Client: The target is a DUF296 domain-containing protein from a Candidatus Diapherotrites archaeon.

Target sequence: MVKKNNRSSVIKTGGIMEELHSRICGEKAIEQVLTIQLEDDDDILECLKKAMRESGIEKGKIIEVRGFWKEGMMNYFLKNQYKSRKTLGIEKITAGSGKFAKEGNDFIGDLHIVTKIGNQLLNGSLLEGKTSGELSIKVKFCRFLEAKTQKTGDSLNSFSP

Starting binder: NIKNLQIENLGPSKETQQNFKEAVETLKKLAKDKELKKELQKIYDEFMKAAEKGESEEALKSLEKELLKVMEKVLKEAAQ

In silico complex, binder last:
Amino acid sequence: MVKKNNRSSVIKTGGIMEELHSRICGEKAIEQVLTIQLEDDDDILECLKKAMRESGIEKGKIIEVRGFWKEGMMNYFLKNQYKSRKTLGIEKITAGSGKFAKEGNDFIGDLHIVTKIGNQLLNGSLLEGKTSGELSIKVKFCRFLEAKTQKTGDSLNSFSP
Amino acid sequence: NIKNLQIENLGPSKETQQNFKEAVETLKKLAKDKELKKELQKIYDEFMKAAEKGESEEALKSLEKELLKVMEKVLKEAAQ
């Protein structure tokens, strides 16, 4: 008679226990929104990156850009070509999007805006520019809870899908 | 200098909510005791309410501890 081992029963229960424990005790995240109010004549990209760094953001999704900008340039895609356009004066931004991720001491990504310059309504990447008066940016990001022994938010899994 | 930074909570991430839901569903299937099933449903309902309100990290950790306690009871029941 072969000695019957309870291993298969224990392994089956143990496998479920490990899976359940991982789902219950695994890394958890809270979604948050950072609202950034820029001052007049601020460099938009530099202030955005500074705000994300100061807030401990590893990866951020731009969900709103609203305000006025000047002394700037953007790229946009039209008729299968990338084109550049400079601001003519003070221009209004009505929407924004984009993604940024921390890479070393910097943030890599694109800030996309919707703005009207002259008679053109443009949607494209802001390459450089300054605020004129008030400008606000909203960044959605994940904050991880109980990040054990991880030194920073250098983890590539810091965002929800 | 940036004039103002404000942070607003939206609640647990979609992945966090899904993991909690799947754990509760699995435990409800394993549980034999009706009272354990009711307790699991109560924990789930409280989690979804907290998630809807965007409640604090502390509230979510409290619900995790409750779920772990019930999990131990369910698995002990299943081993018998």

All structures here are computer models, and the effects on binding are predicted from them rather than measured.

What does A to L at binder position 78 do?

Consultant: It is expected to leave affinity about unchanged. A78, in helix 3, has no stable target contact, and leucine only grazes target M17, while binder M71 loses contact with target L20. The starting binder remains the working design.

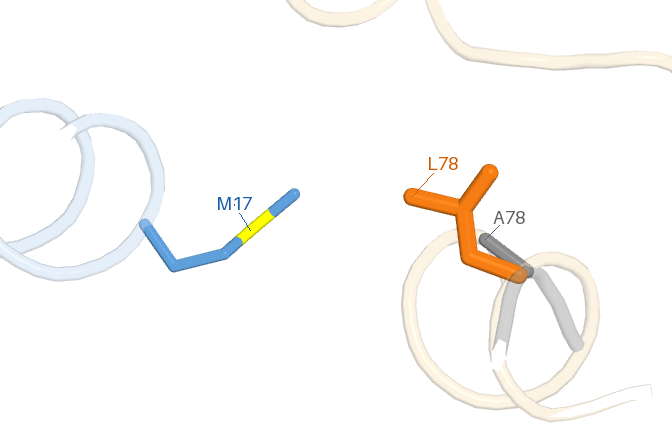
A to L at position 78 near target M17, with the old side chain gray, the new one orange and target residues blue. In every panel, a dashed line is a polar contact in that particular model; the text goes by what most predictions agree on, which may be fewer bonds.

Client: What about E to S at position 64?

Consultant: This variant is predicted to bind about as well, and is not kept. Glutamate lies against target I24 and forms a salt bridge with target K28, whereas serine hardly reaches either. That bridge appears dispensable.

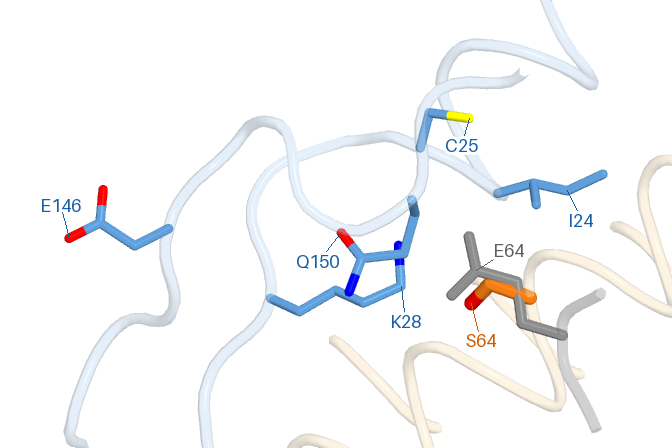
E to S at position 64, with target I24, C25 and K28.

Client: And I to V at position 2, P to D at 12 and E to I at 57?

Consultant: Together they are expected to reduce affinity. The shorter valine keeps target C47 but loses A51. Binder position 12 still only skims the target, and 57 still rests on target L145. These small differences don't identify a culprit.

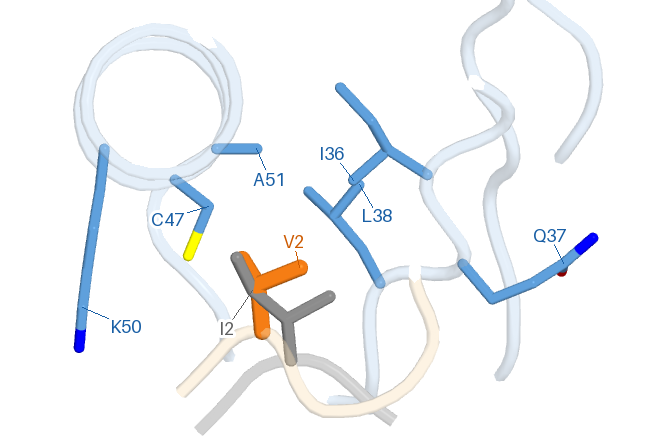
I to V at position 2, with target L38, C47, K50 and A51.

Client: How does L to M at position 68 fare?

Consultant: Predicted binding is about the same, so leucine stays. Both side chains are hydrophobic and similar in size, and both cover target I24 and C25.

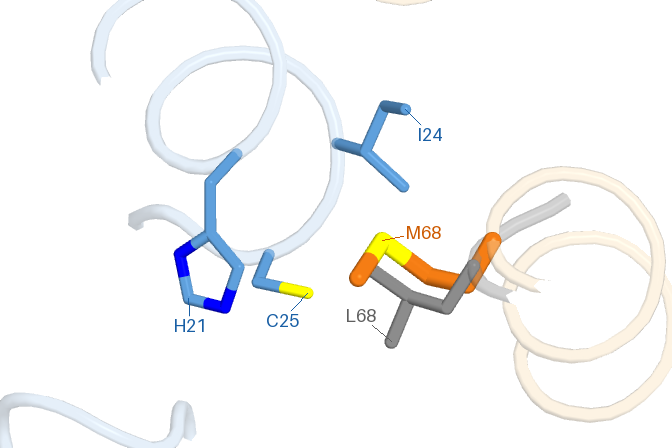
L to M at position 68, with target H21, I24 and C25.

Client: What about T to Q at position 16, K to R at 61 and L to I at 75?

Consultant: That is expected to be a weaker binder. Glutamine preserves threonine's hydrogen bond to the backbone of target A29 but loses its packing against target K28. Position 61 still lacks a lasting contact, and 75 still meets target M17. Position 16 is the likeliest cause, though it is not isolated.

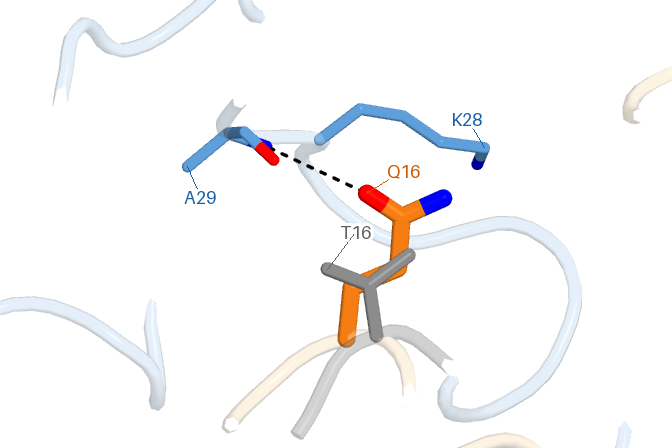
T to Q at position 16, with target K28 and A29.

Client: And N to S at position 1, E to R at 15 and A to Q at 23?

Consultant: This variant is predicted to bind better and becomes the working design. Where asparagine only brushed the target, S1 hydrogen-bonds to target E39 and, through its backbone, to D42. In helix 1, Q23 keeps alanine's contact with target I24 and adds a hydrogen bond to the backbone of target R23. Binder R15 has no stable contact, so positions 1 and 23 are the more plausible contributors.

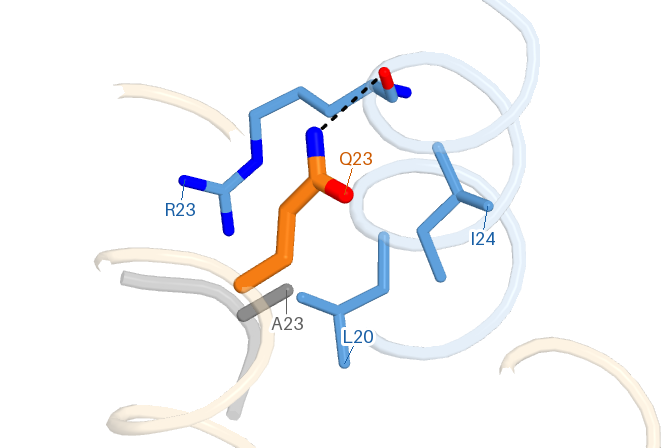
A to Q at position 23, with target L20, R23 and I24.

Client: What does E to M at position 22 do?

Consultant: It is expected to reduce affinity. E22 has no persistent contact in the working design, and methionine merely grazes target R23, so the contacts explain little. Glutamate does form a salt bridge with that arginine in the starting model, so the negative charge may matter.

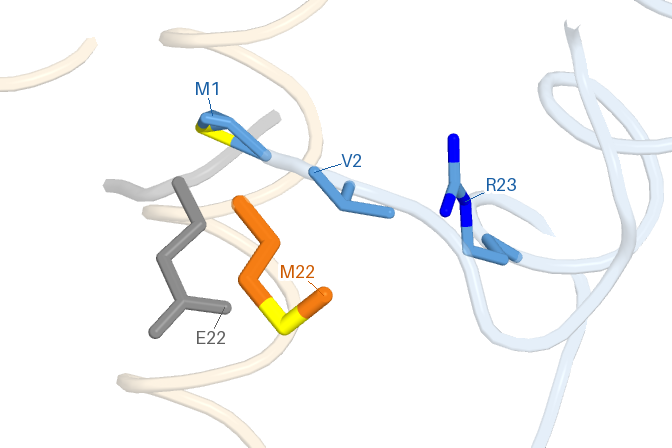
E to M at position 22, with target M1, V2 and R23.

Client: How about I to S at position 2, E to Q at 8 and A to Y at 78?

Consultant: Expected affinity is about level, and the working design stands. Serine gives up isoleucine's packing with target L38, C47, K50 and A51, and binder S1 loses its hydrogen bonds. Q8 retains backbone pairing with target V33. Tyrosine settles against target T13, which alanine scarcely reached, and may offset the losses.

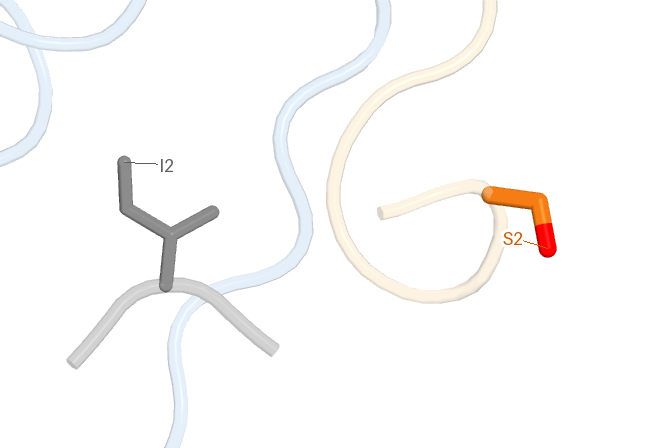
I to S at position 2, with the old binder laid onto the new pose.

Client: And E to D at position 8, L to R at 10 and T to M at 16?

Consultant: The variant is predicted to bind far worse, and its pose shifts. Positions 8 and 10 keep their backbone bonds to target V33 and E31, but arginine loses leucine's contact with target K140, perhaps because like charges repel. Methionine, lacking threonine's hydroxyl, loses the hydrogen bond to target A29. Either loss could contribute.

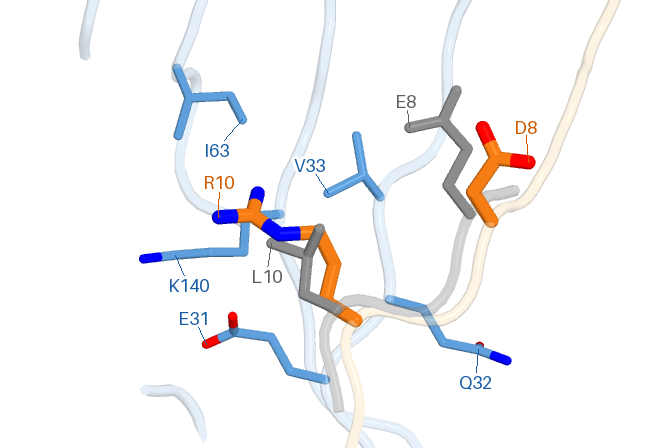
L to R at position 10 and E to D at 8, with target E31, Q32, V33 and K140.

Client: What about E to I at position 57, E to S at 64 and M to E at 71?

Consultant: A much weaker binder is expected. Positions 57 and 64 lose their salt bridges to target R143 and K28, respectively. E71 contacts target I24 in place of methionine's L20 and H21. Since the mutation at 64 was neutral alone, suspicion falls on the lost bridge at 57 and on the charge that 71 brings to a largely hydrophobic surface.

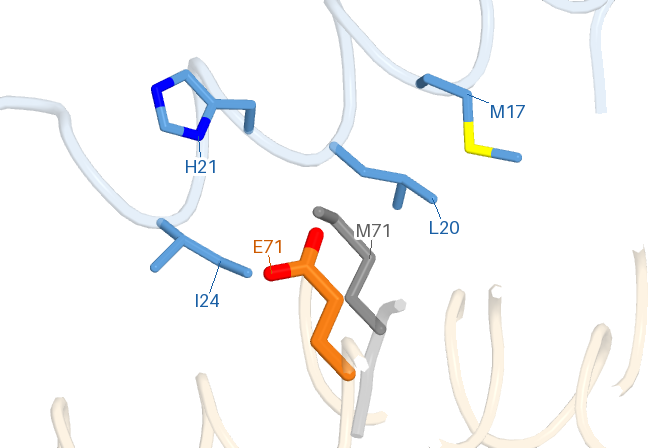
M to E at position 71, with target M17, L20, H21 and I24.

Client: And K to E at position 61, E to S at 64 and M to L at 71?

Consultant: These are expected to enhance affinity, and all three enter the working design. L71 sits against target M17 and H21, where methionine met L20 and H21. E61 only skims target K148, much as lysine did E146, and S64 again gives up the salt bridge. Leucine may fit this target helix better, though its effect is not isolated.

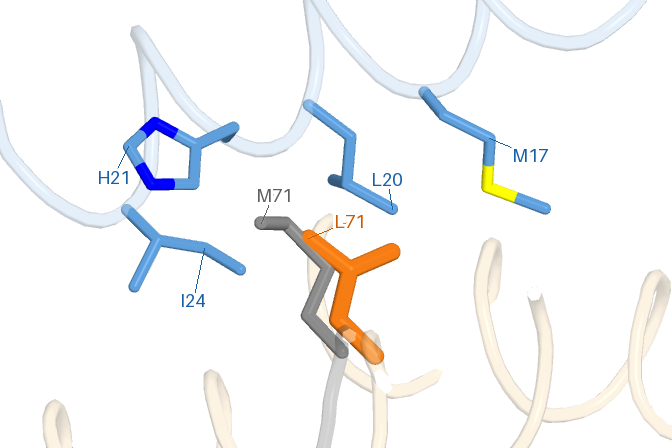
M to L at position 71, with target M17, L20, H21 and I24.

Client: What does I to M at position 2 do?

Consultant: It makes no real difference to predicted binding and is not kept. Methionine retains target C47, K50 and A51, trades L38 for I36, and adds a backbone hydrogen bond to D42. In possible compensation, binder S1 loses its bond to target E39, and binder K3 its salt bridge to target E134.

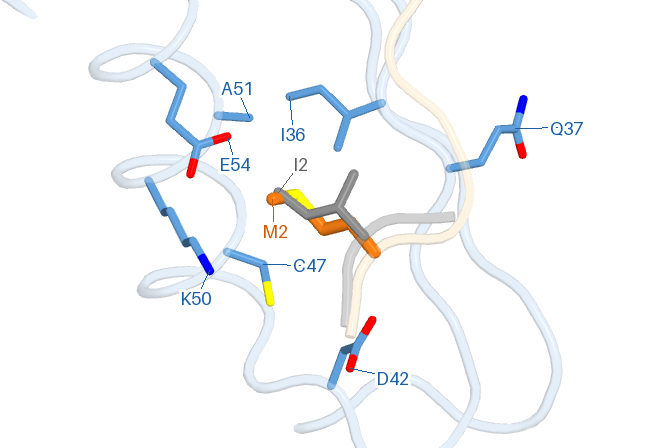
I to M at position 2, with target I36, D42, C47, K50 and A51.

Client: How about S to N at position 1, L to I at 71 and A to E at 78?

Consultant: This combination is predicted to bind worse. Asparagine loses serine's hydrogen bonds to target E39 and D42. I71 keeps target M17 but exchanges H21 for L20 and I24, while E78 gains contact with target T13. The result fits a preference for S1 or L71 without separating them.

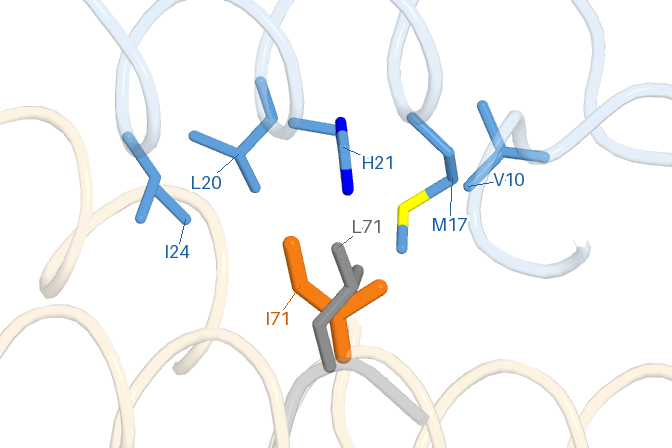
L to I at position 71, with target M17, L20, H21 and I24.

Client: And L to Y at position 5?

Consultant: Affinity is expected to be similar, so leucine remains. Tyrosine keeps the contacts with target L34 and I36, extends to A51 and hydrogen-bonds to E54. The new bond may simply replace bonds to water, bringing little net gain.

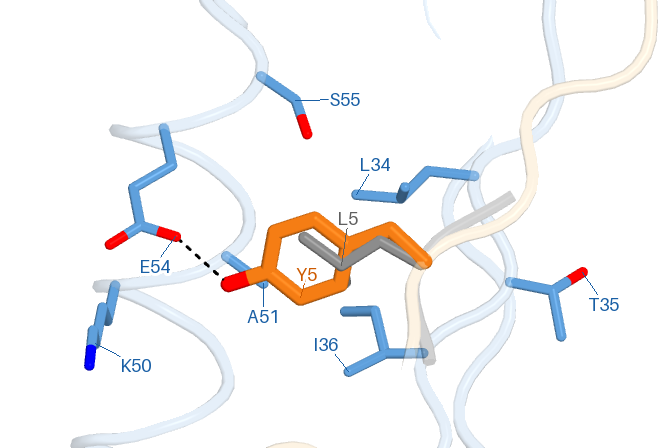
L to Y at position 5, with target L34, I36, A51 and E54.

Client: What about L to V at position 5, T to D at 16 and L to W at 75?

Consultant: They are expected to reduce affinity sharply. Valine reaches target L34 but no longer I36. Aspartate loses both the packing with target K28 and the hydrogen bond to A29. Tryptophan, perhaps too bulky, loses leucine's contact with target M17. Each site gives something up, so the cost may be shared.

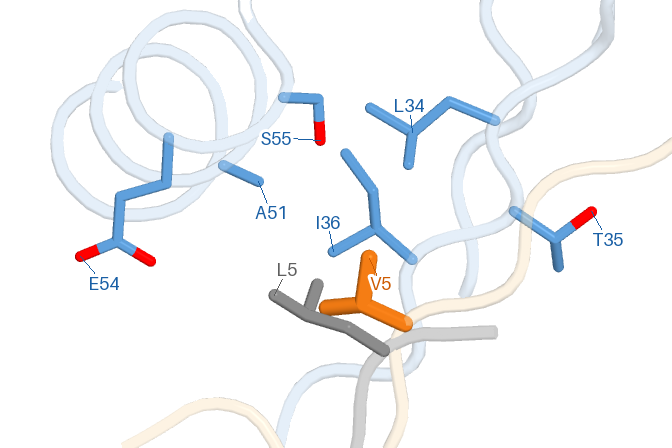
L to V at position 5, with target L34, I36 and A51.

Client: How does Q to I at position 23 fare?

Consultant: This is expected to be a stronger binder, and it becomes the working design. Isoleucine drops glutamine's hydrogen bond to the backbone of target R23 and instead nestles against that residue, keeping L20 and I24. A hydrophobic side chain probably suits this patch, including the arginine's nonpolar stem. Binder N19 also gains a hydrogen bond to target R23.

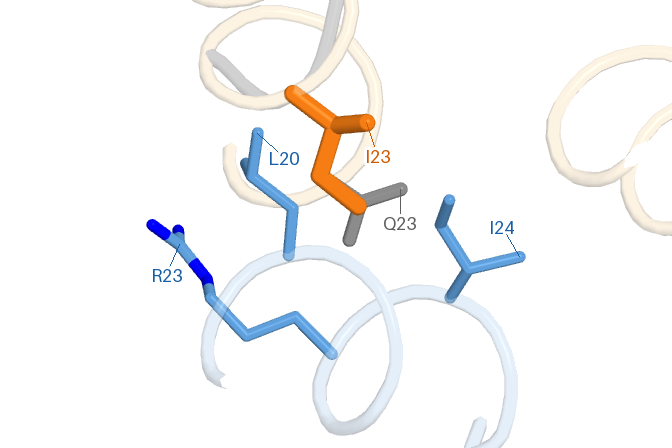
Q to I at position 23, with target L20, R23 and I24.

Client: And G to I at position 11, P to R at 12 and I to Q at 23?

Consultant: Binding is predicted to be far worse. The variant cannot be placed reliably on the target, so its contacts are unknown. Q23 undoes the preceding gain but was compatible with docking earlier, which points to 11 or 12. Binder G11 pairs with the backbone of target E31, and a branched side chain might disrupt that geometry.

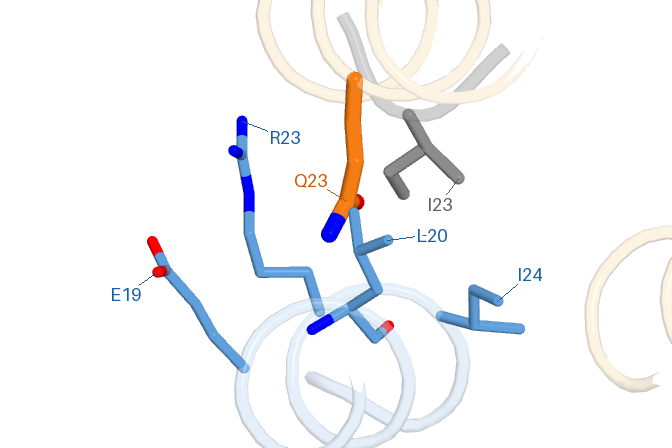
I to Q at position 23, laid onto the earlier design's pose, with target L20, R23 and I24.

Client: What about E to D at position 25, S to E at 64 and L to M at 71?

Consultant: Lower affinity is expected. Position 25 makes no stable contact either way. E64 regains target I24 and the salt bridge to K28, but M71 loses target M17. Binder S56 and L60 also lose their contacts with target I30 and K28. This again suggests that leucine at 71 matters more than that bridge.

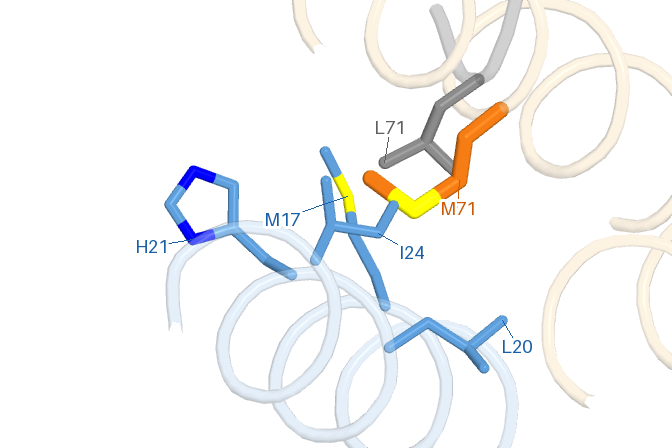
L to M at position 71, with target M17, L20, H21 and I24.

Client: Which design comes out best, and what does this target want?

Consultant: The best is the working design reached with Q to I at position 23, predicted to bind far better than the start. Its new residues are S1, R15, I23, E61, S64 and L71.

Final binder: SIKNLQIENLGPSKRTQQNFKEIVETLKKLAKDKELKKELQKIYDEFMKAAEKGESEEALESLSKELLKVLEKVLKEAAQ

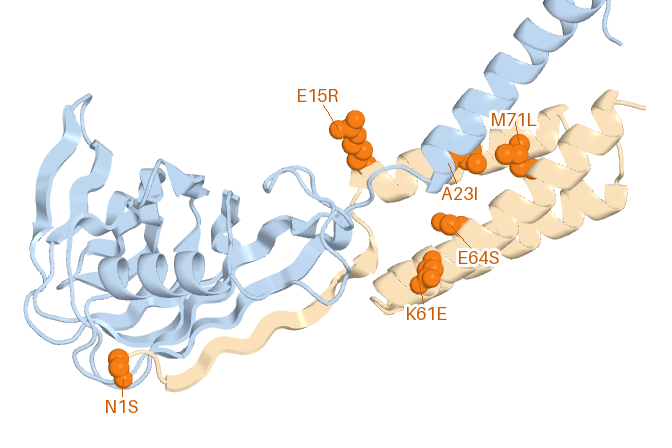
The final complex, with the target pale blue, the binder pale orange and side chains that differ from the start as orange spheres.

The predictions favor a binder strand that pairs, backbone to backbone, along target E31 to Q37. Binder position 5 appears to need a side chain long enough to span target L34 and I36, as leucine and tyrosine do. S1 adds hydrogen bonds at one end. At the other, L10, G11 and T16 seem best kept, although they change only alongside other mutations.

They also favor hydrophobic cover for the target helix from M17 to C25. Binder I23 has the most direct support, with L71 probably helping, leucine or methionine serving at 68, and L75 meeting target M17. Glutamates at binder 22 and 57 complement target R23 and R143, whereas the salt bridge from 64 looks optional.

The predictions argue against methionine at 22 and, less certainly because these come in combinations, against charge at 10 or 71, a shorter side chain at 5, added bulk at 11 or 75, and replacing the threonine at 16.